# Design review: a minibinder against human NEURL4

The target sequence, from human Neuralized-like protein 4 (NEURL4): TLEFLENHGKNILLSNGNRTATRVASYNQGIVVINQPLVPQLLVQVRIDFLNRQWTSSLVLGVITCAPERLNFPASACALKRAAWLLRGRGVFHNGLKICEKFGPNLDTCPEGTILGLRLDSSGGLHLHVNGVDQGVAVPDVPQPCHALVDLYGQCEQVTIVNP

The starting 96-residue minibinder: DELERKIEEIIYRAFELMEYGELEEALELIVEAIRLAVENKDKDLLVWAIYIIAMIAQELGDPELLEKVLELAEEAYELTKDPEIKWLIEYLEKDL

The predicted pose of the binder on its target:
Amino acid sequence: TLEFLENHGKNILLSNGNRTATRVASYNQGIVVINQPLVPQLLVQVRIDFLNRQWTSSLVLGVITCAPERLNFPASACALKRAAWLLRGRGVFHNGLKICEKFGPNLDTCPEGTILGLRLDSSGGLHLHVNGVDQGVAVPDVPQPCHALVDLYGQCEQVTIVNP
Amino acid sequence: DELERKIEEIIYRAFELMEYGELEEALELIVEAIRLAVENKDKDLLVWAIYIIAMIAQELGDPELLEKVLELAEEAYELTKDPEIKWLIEYLEKDL
């Protein structure tokens, strides 16, 4: 069963059998990680439950390629120094380096109810799904094993893992 | 140790300057941090510093600087054998 790991950002409260993550303070410290690594047949999906539009930036979505159980998370996913492949706004980033200027929809404008998905293809390509629609390969060759990560940043205050 | 902490502080300062838009000052600091990390044989800090200089170079948009970053990354790979540096080299080779 897919759940968020108990190791998470310090402003996160887990509920709903650890399938719902809520950021209960501030605008950051909201990193959560899915408990199982991605494999080609696994689609990890989260629904955006609550947004606070007073902030300009919203959630960050991606993967980490290091062991997540004892990782010390920074205040935001964008500050991860290594082993991180992130989708933010329209951009794709690796360890802070922008590797694609524009990919898929702008995550900062996704409304409540949007279902965002991540999966690996058989070549190690990381795919973004939006409301069930494959947006293509964001990252062509992600090292494995990797775990899906969501940073409940800024606007994004709650997400829930949903089944495909 | 004391030198490792100093190097880490320089890298962090360079990152802050880059976020602030002070790209030339950030570049000066990160070049110094790279030199110190090589001398101290600090593999993890070297990898982080190489990513920072790549980010600075990307923001500056200077092709000559990006070529220099590739040279530094190649040297760092020989010292570290870190797959994060190998990935960066391959990425930079495609962009140049």

The target site comprised a helix-and-loop stretch carrying the basic Lys81 and Arg82, neighbouring strands bearing Trp85, Arg88, His94 and Leu97 to Ile99, and a loop at Asn95 and Gly96. The starting binder met it mainly through helices 3 and 5.

All structures and binding outcomes here were computed, and none was measured. Each step applied substitutions to the current lead, the best design up to that point.

## Step 1: E19D+M55N+K81D

Binder Met55, on helix 3, lay against target Gly96 and Leu97. Glu19 on helix 1 and the binder's own Lys81, in a loop, had no lasting target contact. The prediction read as a large loss in affinity.

Asp19 formed a salt bridge with target Arg88, and Asn55 hydrogen-bonded to the target backbone at Gly96 and Lys98, but packing elsewhere against target Arg82, Leu97 and Ile99 was lost. No single substitution could be blamed.

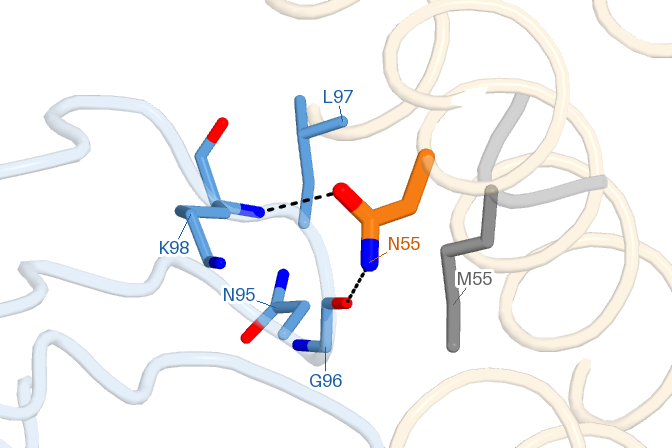
M55N, with the old side chain gray, the new one orange, and target Asn95, Gly96, Leu97 and Lys98 blue. In every panel, a dashed line is a polar contact in that particular model; a bond that most other predictions lack is treated as absent in the text.

## Step 2: K43E

Binder Lys43, on helix 3, had no regular partner on the target. Carrying K43E, the binder was predicted to be impaired in binding relative to the current lead, still the starting design.

Glu43 found no partner either, so the contacts did not explain the loss.

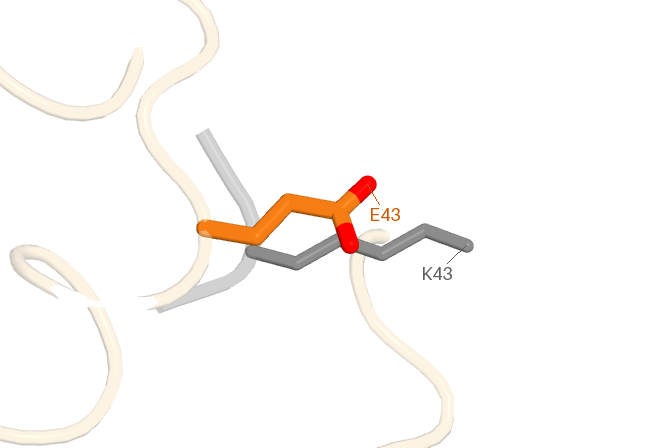
K43E, with no target residue near enough to draw.

## Step 3: M18S+E19D+M55N

Binder Met18 and Glu19 did not engage the target, while Met55 touched target Gly96 and Leu97. Modelling suggested that these substitutions might render the binder more potent, and it became the current lead.

Asp19 paired with target Arg88, and Asn55 stayed against target Leu97 while bonding to the Lys98 backbone. Binder Tyr12, Phe15 and Asp44 picked up target Ala79, Cys78 and Arg82, respectively, though some contacts along Leu97 to Ile99 lapsed. Broader engagement by helix 1 plausibly helped. However, step 1 shared E19D+M55N, so the opposite outcomes traced to adding M18S, omitting K81D, or both.

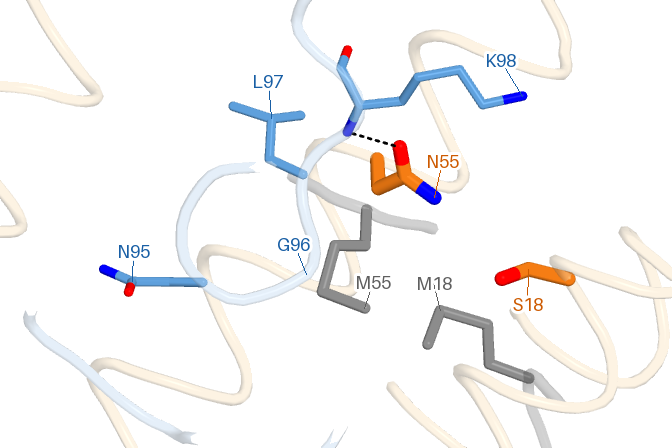
M55N and M18S, with target Asn95, Gly96, Leu97 and Lys98.

## Step 4: S18V+Y20K+W48Y

Binder Trp48, on helix 3, rested against target Ala79 and Lys81, whereas Ser18 and Tyr20 had no target partners. Together, the substitutions sharply lowered predicted affinity.

Tyr48 kept Lys81 but lost Ala79. Its smaller ring may have covered this patch less well than the indole, although the helix 1 substitutions could also have contributed.

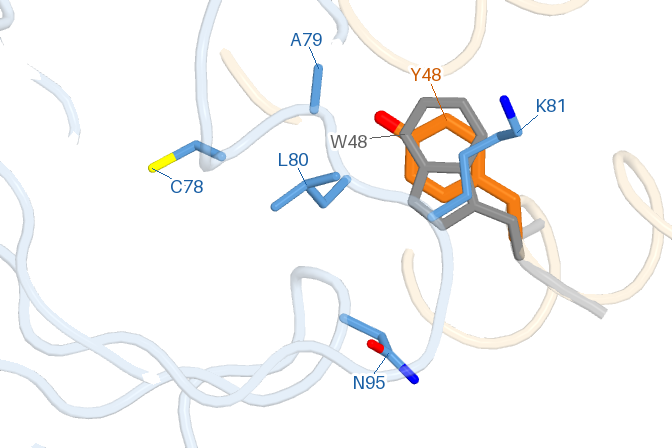
W48Y, with target Cys78, Ala79, Leu80, Lys81 and Asn95.

## Step 5: E8Y+N55Q+Q58V+W87Y+Y91L

Binder Glu8 formed a salt bridge with target Lys81, and Asn55 and Gln58 bonded to the target's Lys98 backbone. On helix 5, Trp87 touched target Trp85 and His94, and Tyr91 touched target Leu97 and Ile99. The computed verdict was a large loss in affinity.

No reliable bound arrangement emerged. Removing a charge, disturbing backbone bonds and shrinking aromatic side chains at once probably cost too much, but the effects could not be separated.

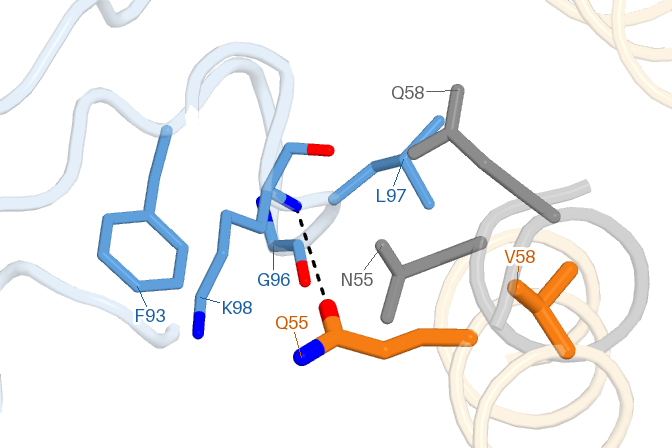
N55Q and Q58V, with target Phe93, Gly96, Leu97 and Lys98.

## Step 6: S18V+D19E+Y20K

Of these adjacent binder residues, only Asp19 engaged the target, at Arg88. With the substitutions, the binder was greatly impaired in modelled binding against the current lead.

Glu19 kept that salt bridge, and binder Glu84 gained one with target Arg82, leaving no obvious cause among the contacts. The longer, more flexible glutamate might have been costlier to hold in place.

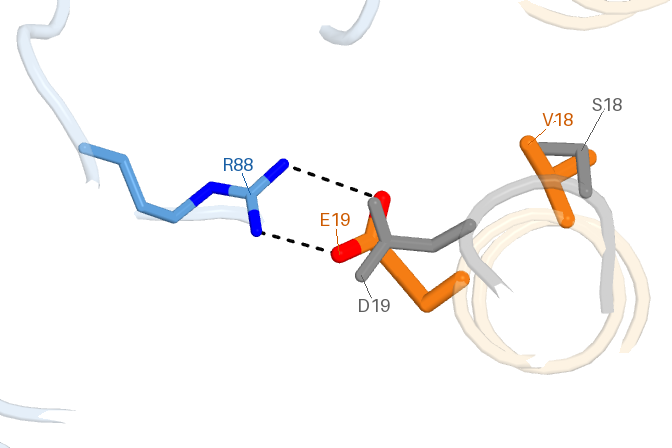
D19E and S18V, with target Arg88.

## Step 7: L3K+S18V+Y20K+K43E+L96K

None of these binder residues, on helices 1 and 3 and at the C-terminus, consistently touched the target. The calculation suggested a slightly more potent binder, which became the current lead.

The new side chains stayed unengaged, but binder Phe15 gained target Arg88, and Asn55 bonded to the target's Gly96 backbone, perhaps through a small shift in seating. K43E was carried forward despite its loss alone. Tolerance of S18V+Y20K here cast suspicion on W48Y and D19E in the earlier steps, without isolating either.

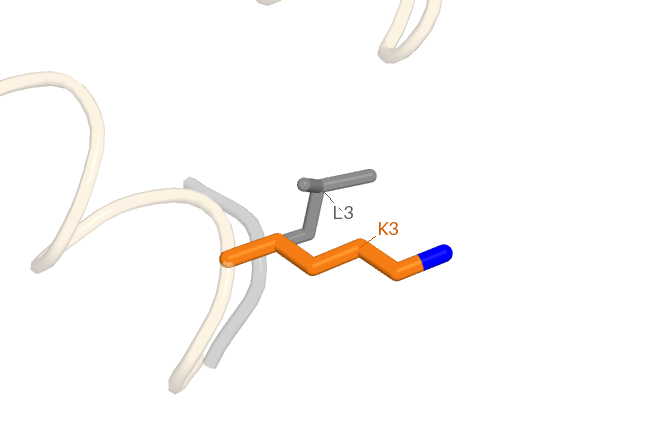
L3K, with no target residue within drawing range.

## Step 8: V18S+K20E+V47I+L79R

Binder Val18, Lys20, Val47 on helix 3 and Leu79 on helix 4 all lacked stable target contacts. The prediction indicated probably no real difference, and the current lead stayed.

The replacements made no contacts either. Binder Trp87 gained target Leu97, while Phe15 lost target Arg88 and Gly96 and Asn55 lost its Gly96 bond. These shifts may have been minor or offsetting.

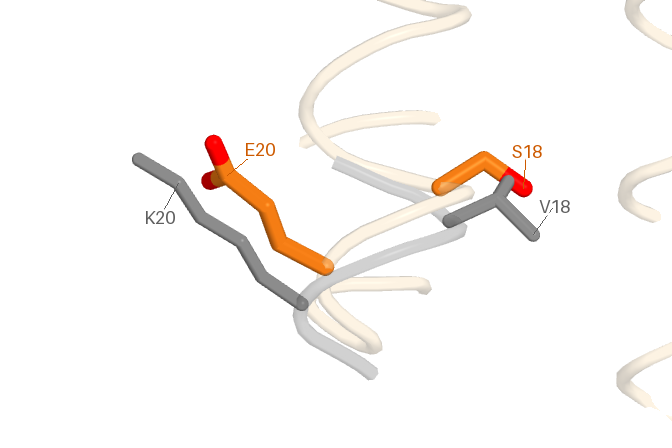
V18S and K20E, with no target residue close enough to show.

## Step 9: K20E+N55E+E84N

Binder Glu84, on helix 5, lay against target Arg82 and hydrogen-bonded to His94, Asn95 and the Ala83 backbone. Binder Asn55 bonded to the target backbone at Gly96 and Lys98, and Lys20 was unengaged. Carrying this set, the binder was severely impaired in predicted binding.

Asn84 retained only Asn95, Glu55 lost Gly96, and binder Tyr51 lost its hydrogen bond to target His94. Asparagine was probably too short for the network at position 84, and a carboxylate at 55 could not donate hydrogen bonds as the amide had. Either could have mattered.

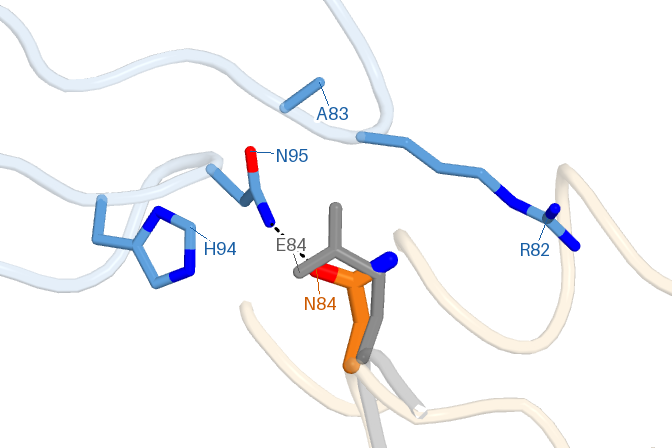
E84N, with target Arg82, Ala83, His94 and Asn95.

## Step 10: Y91M

Binder Tyr91 covered target Leu97 and Ile99. The model indicated that Y91M might leave the binder far less potent than the current lead.

The binder could no longer be placed with confidence. Since this substitution stood alone, it suggested that a flexible methionine was a poor replacement for the broad, rigid ring on this hydrophobic patch.

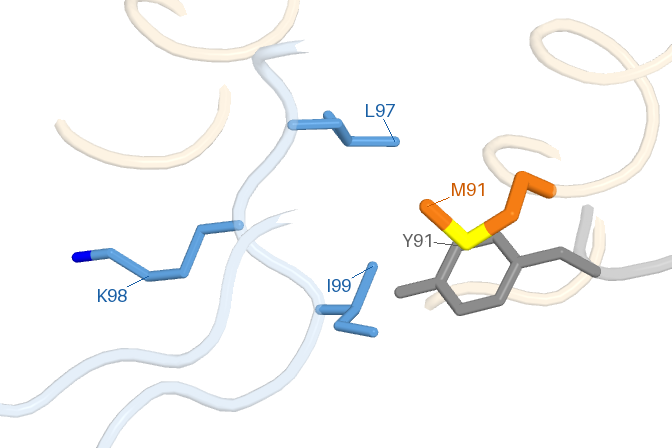
Y91M, with target Leu97, Lys98 and Ile99.

## Step 11: K94Q

Binder Lys94, on helix 5, made no persistent target contact. K94Q kept computed affinity essentially unchanged and was not retained.

Gln94 was equally unengaged, suggesting that this charge mattered little.

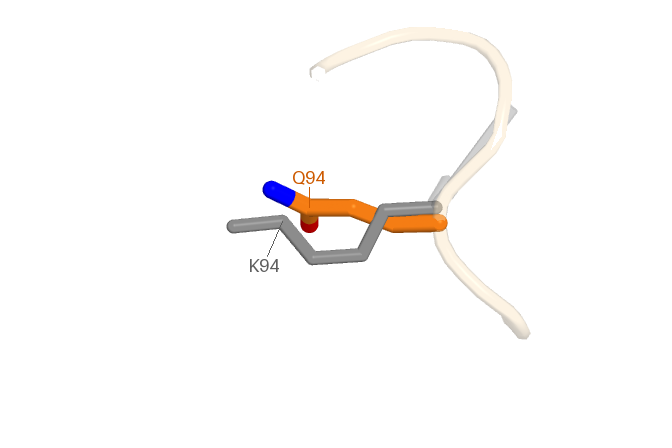
K94Q, with no target residue near enough to appear.

## Step 12: K3L+F15L+K96L

Binder Phe15, on helix 1, nestled among target Cys78, Arg88, Phe93 and Gly96. Neither lysine had a target partner. The modelled result was a probable steep loss in affinity.

Leu15 held none of those contacts, and binder Ile52 and Asn55 lost interactions with target Gly96. Losing the ring was the likeliest cause, though the accompanying reversions prevented a clean attribution.

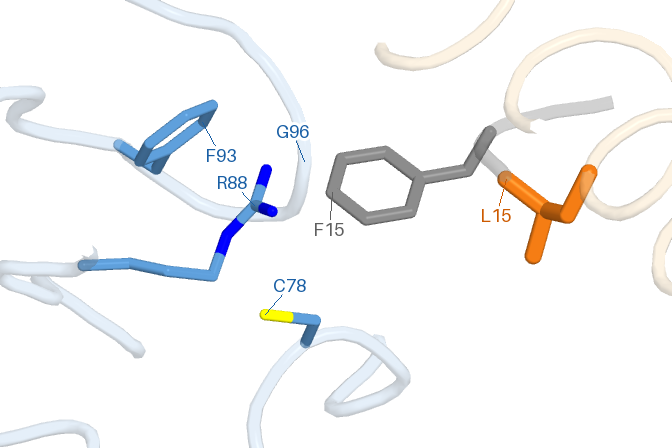
F15L, with target Cys78, Arg88, Phe93 and Gly96.

## Step 13: K20E+D44E+V47I

Binder Asp44, on helix 3, formed a salt bridge with target Arg82, while Lys20 and Val47 were unengaged. The substitutions raised predicted affinity, and this design became the current lead.

Glu44 gave up that bridge and lay against target Lys81, where its extra length may have fitted better. K20E+V47I had appeared in the neutral step 8, which pointed toward D44E without proving it responsible.

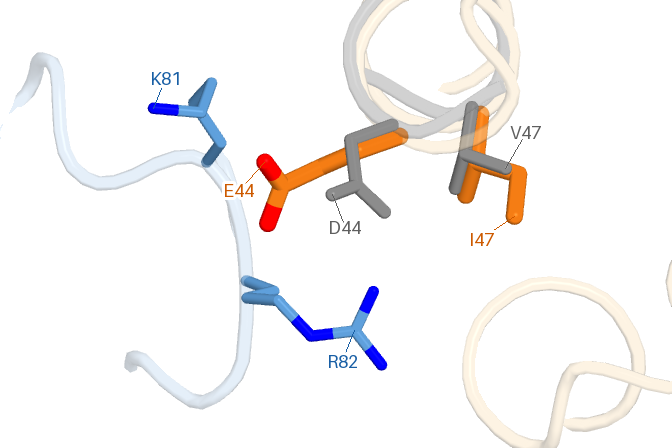
D44E and V47I, with target Lys81 and Arg82.

## Step 14: V18S+E59A+L79R

Binder Glu59, on helix 3, paired with target Lys98 but also sat near the like-charged target Glu101. Val18 and Leu79 had no target partners. With these substitutions, expected binding was about unchanged, and the current lead stood.

Ala59 lost both the attraction and the repulsion, which may have cancelled. As in step 8, binder Phe15 released target Arg88 and Asn55 lost its Gly96 bond without evident cost.

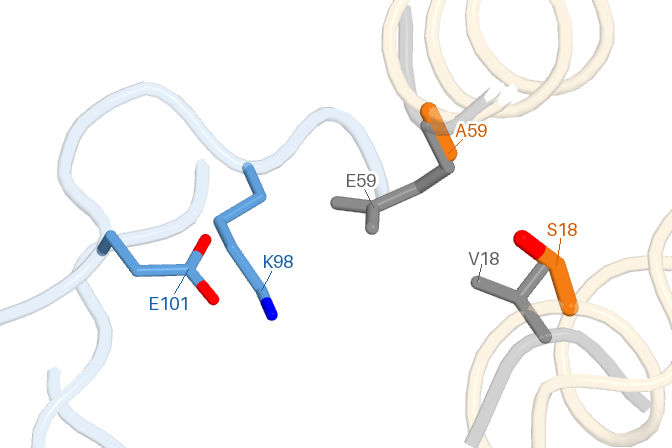
E59A and V18S, with target Lys98 and Glu101.

## The final design

The best design came from step 13. It differed from the start by L3K+M18V+E19D+Y20E+K43E+D44E+V47I+M55N+L96K and was predicted to bind far better, with a confidently modelled interface.

Its sequence: DEKERKIEEIIYRAFELVDEGELEEALELIVEAIRLAVENKDEELLIWAIYIIANIAQELGDPELLEKVLELAEEAYELTKDPEIKWLIEYLEKDK

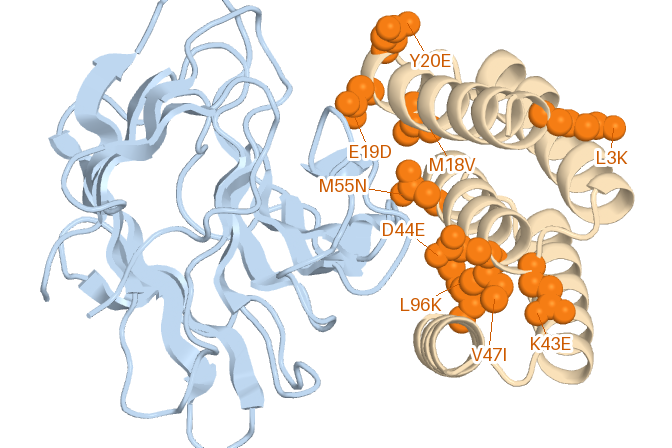
The final complex, with the target pale blue, the binder pale orange, and side chains that differ from the start as orange spheres.

## What the predictions favored

The predictions favored aromatic binder side chains: Phe15 among target Cys78, Arg88, Phe93 and Gly96, Trp48 across Ala79 and Lys81, and Tyr91 over Leu97 and Ile99. Of these, only Tyr91 was tested alone. Binder Tyr51 and Trp87 added rings against target His94.

The favored design met the target's basic residues with acids, placing Glu8 and Glu44 at Lys81, Asp19 at Arg88, and Asp82 at Arg82. The binder amides Asn55 and Gln58 bonded to exposed target backbone, while the long Glu84 reached target Ala83, His94 and Asn95.

Designs that replaced the ring at binder position 15 or 91, shrank Trp48, lengthened Asp19, or altered Asn55 and Glu84 together were disfavored. Substitutions outside the interface could also move predicted binding either way, so they could not be assumed harmless.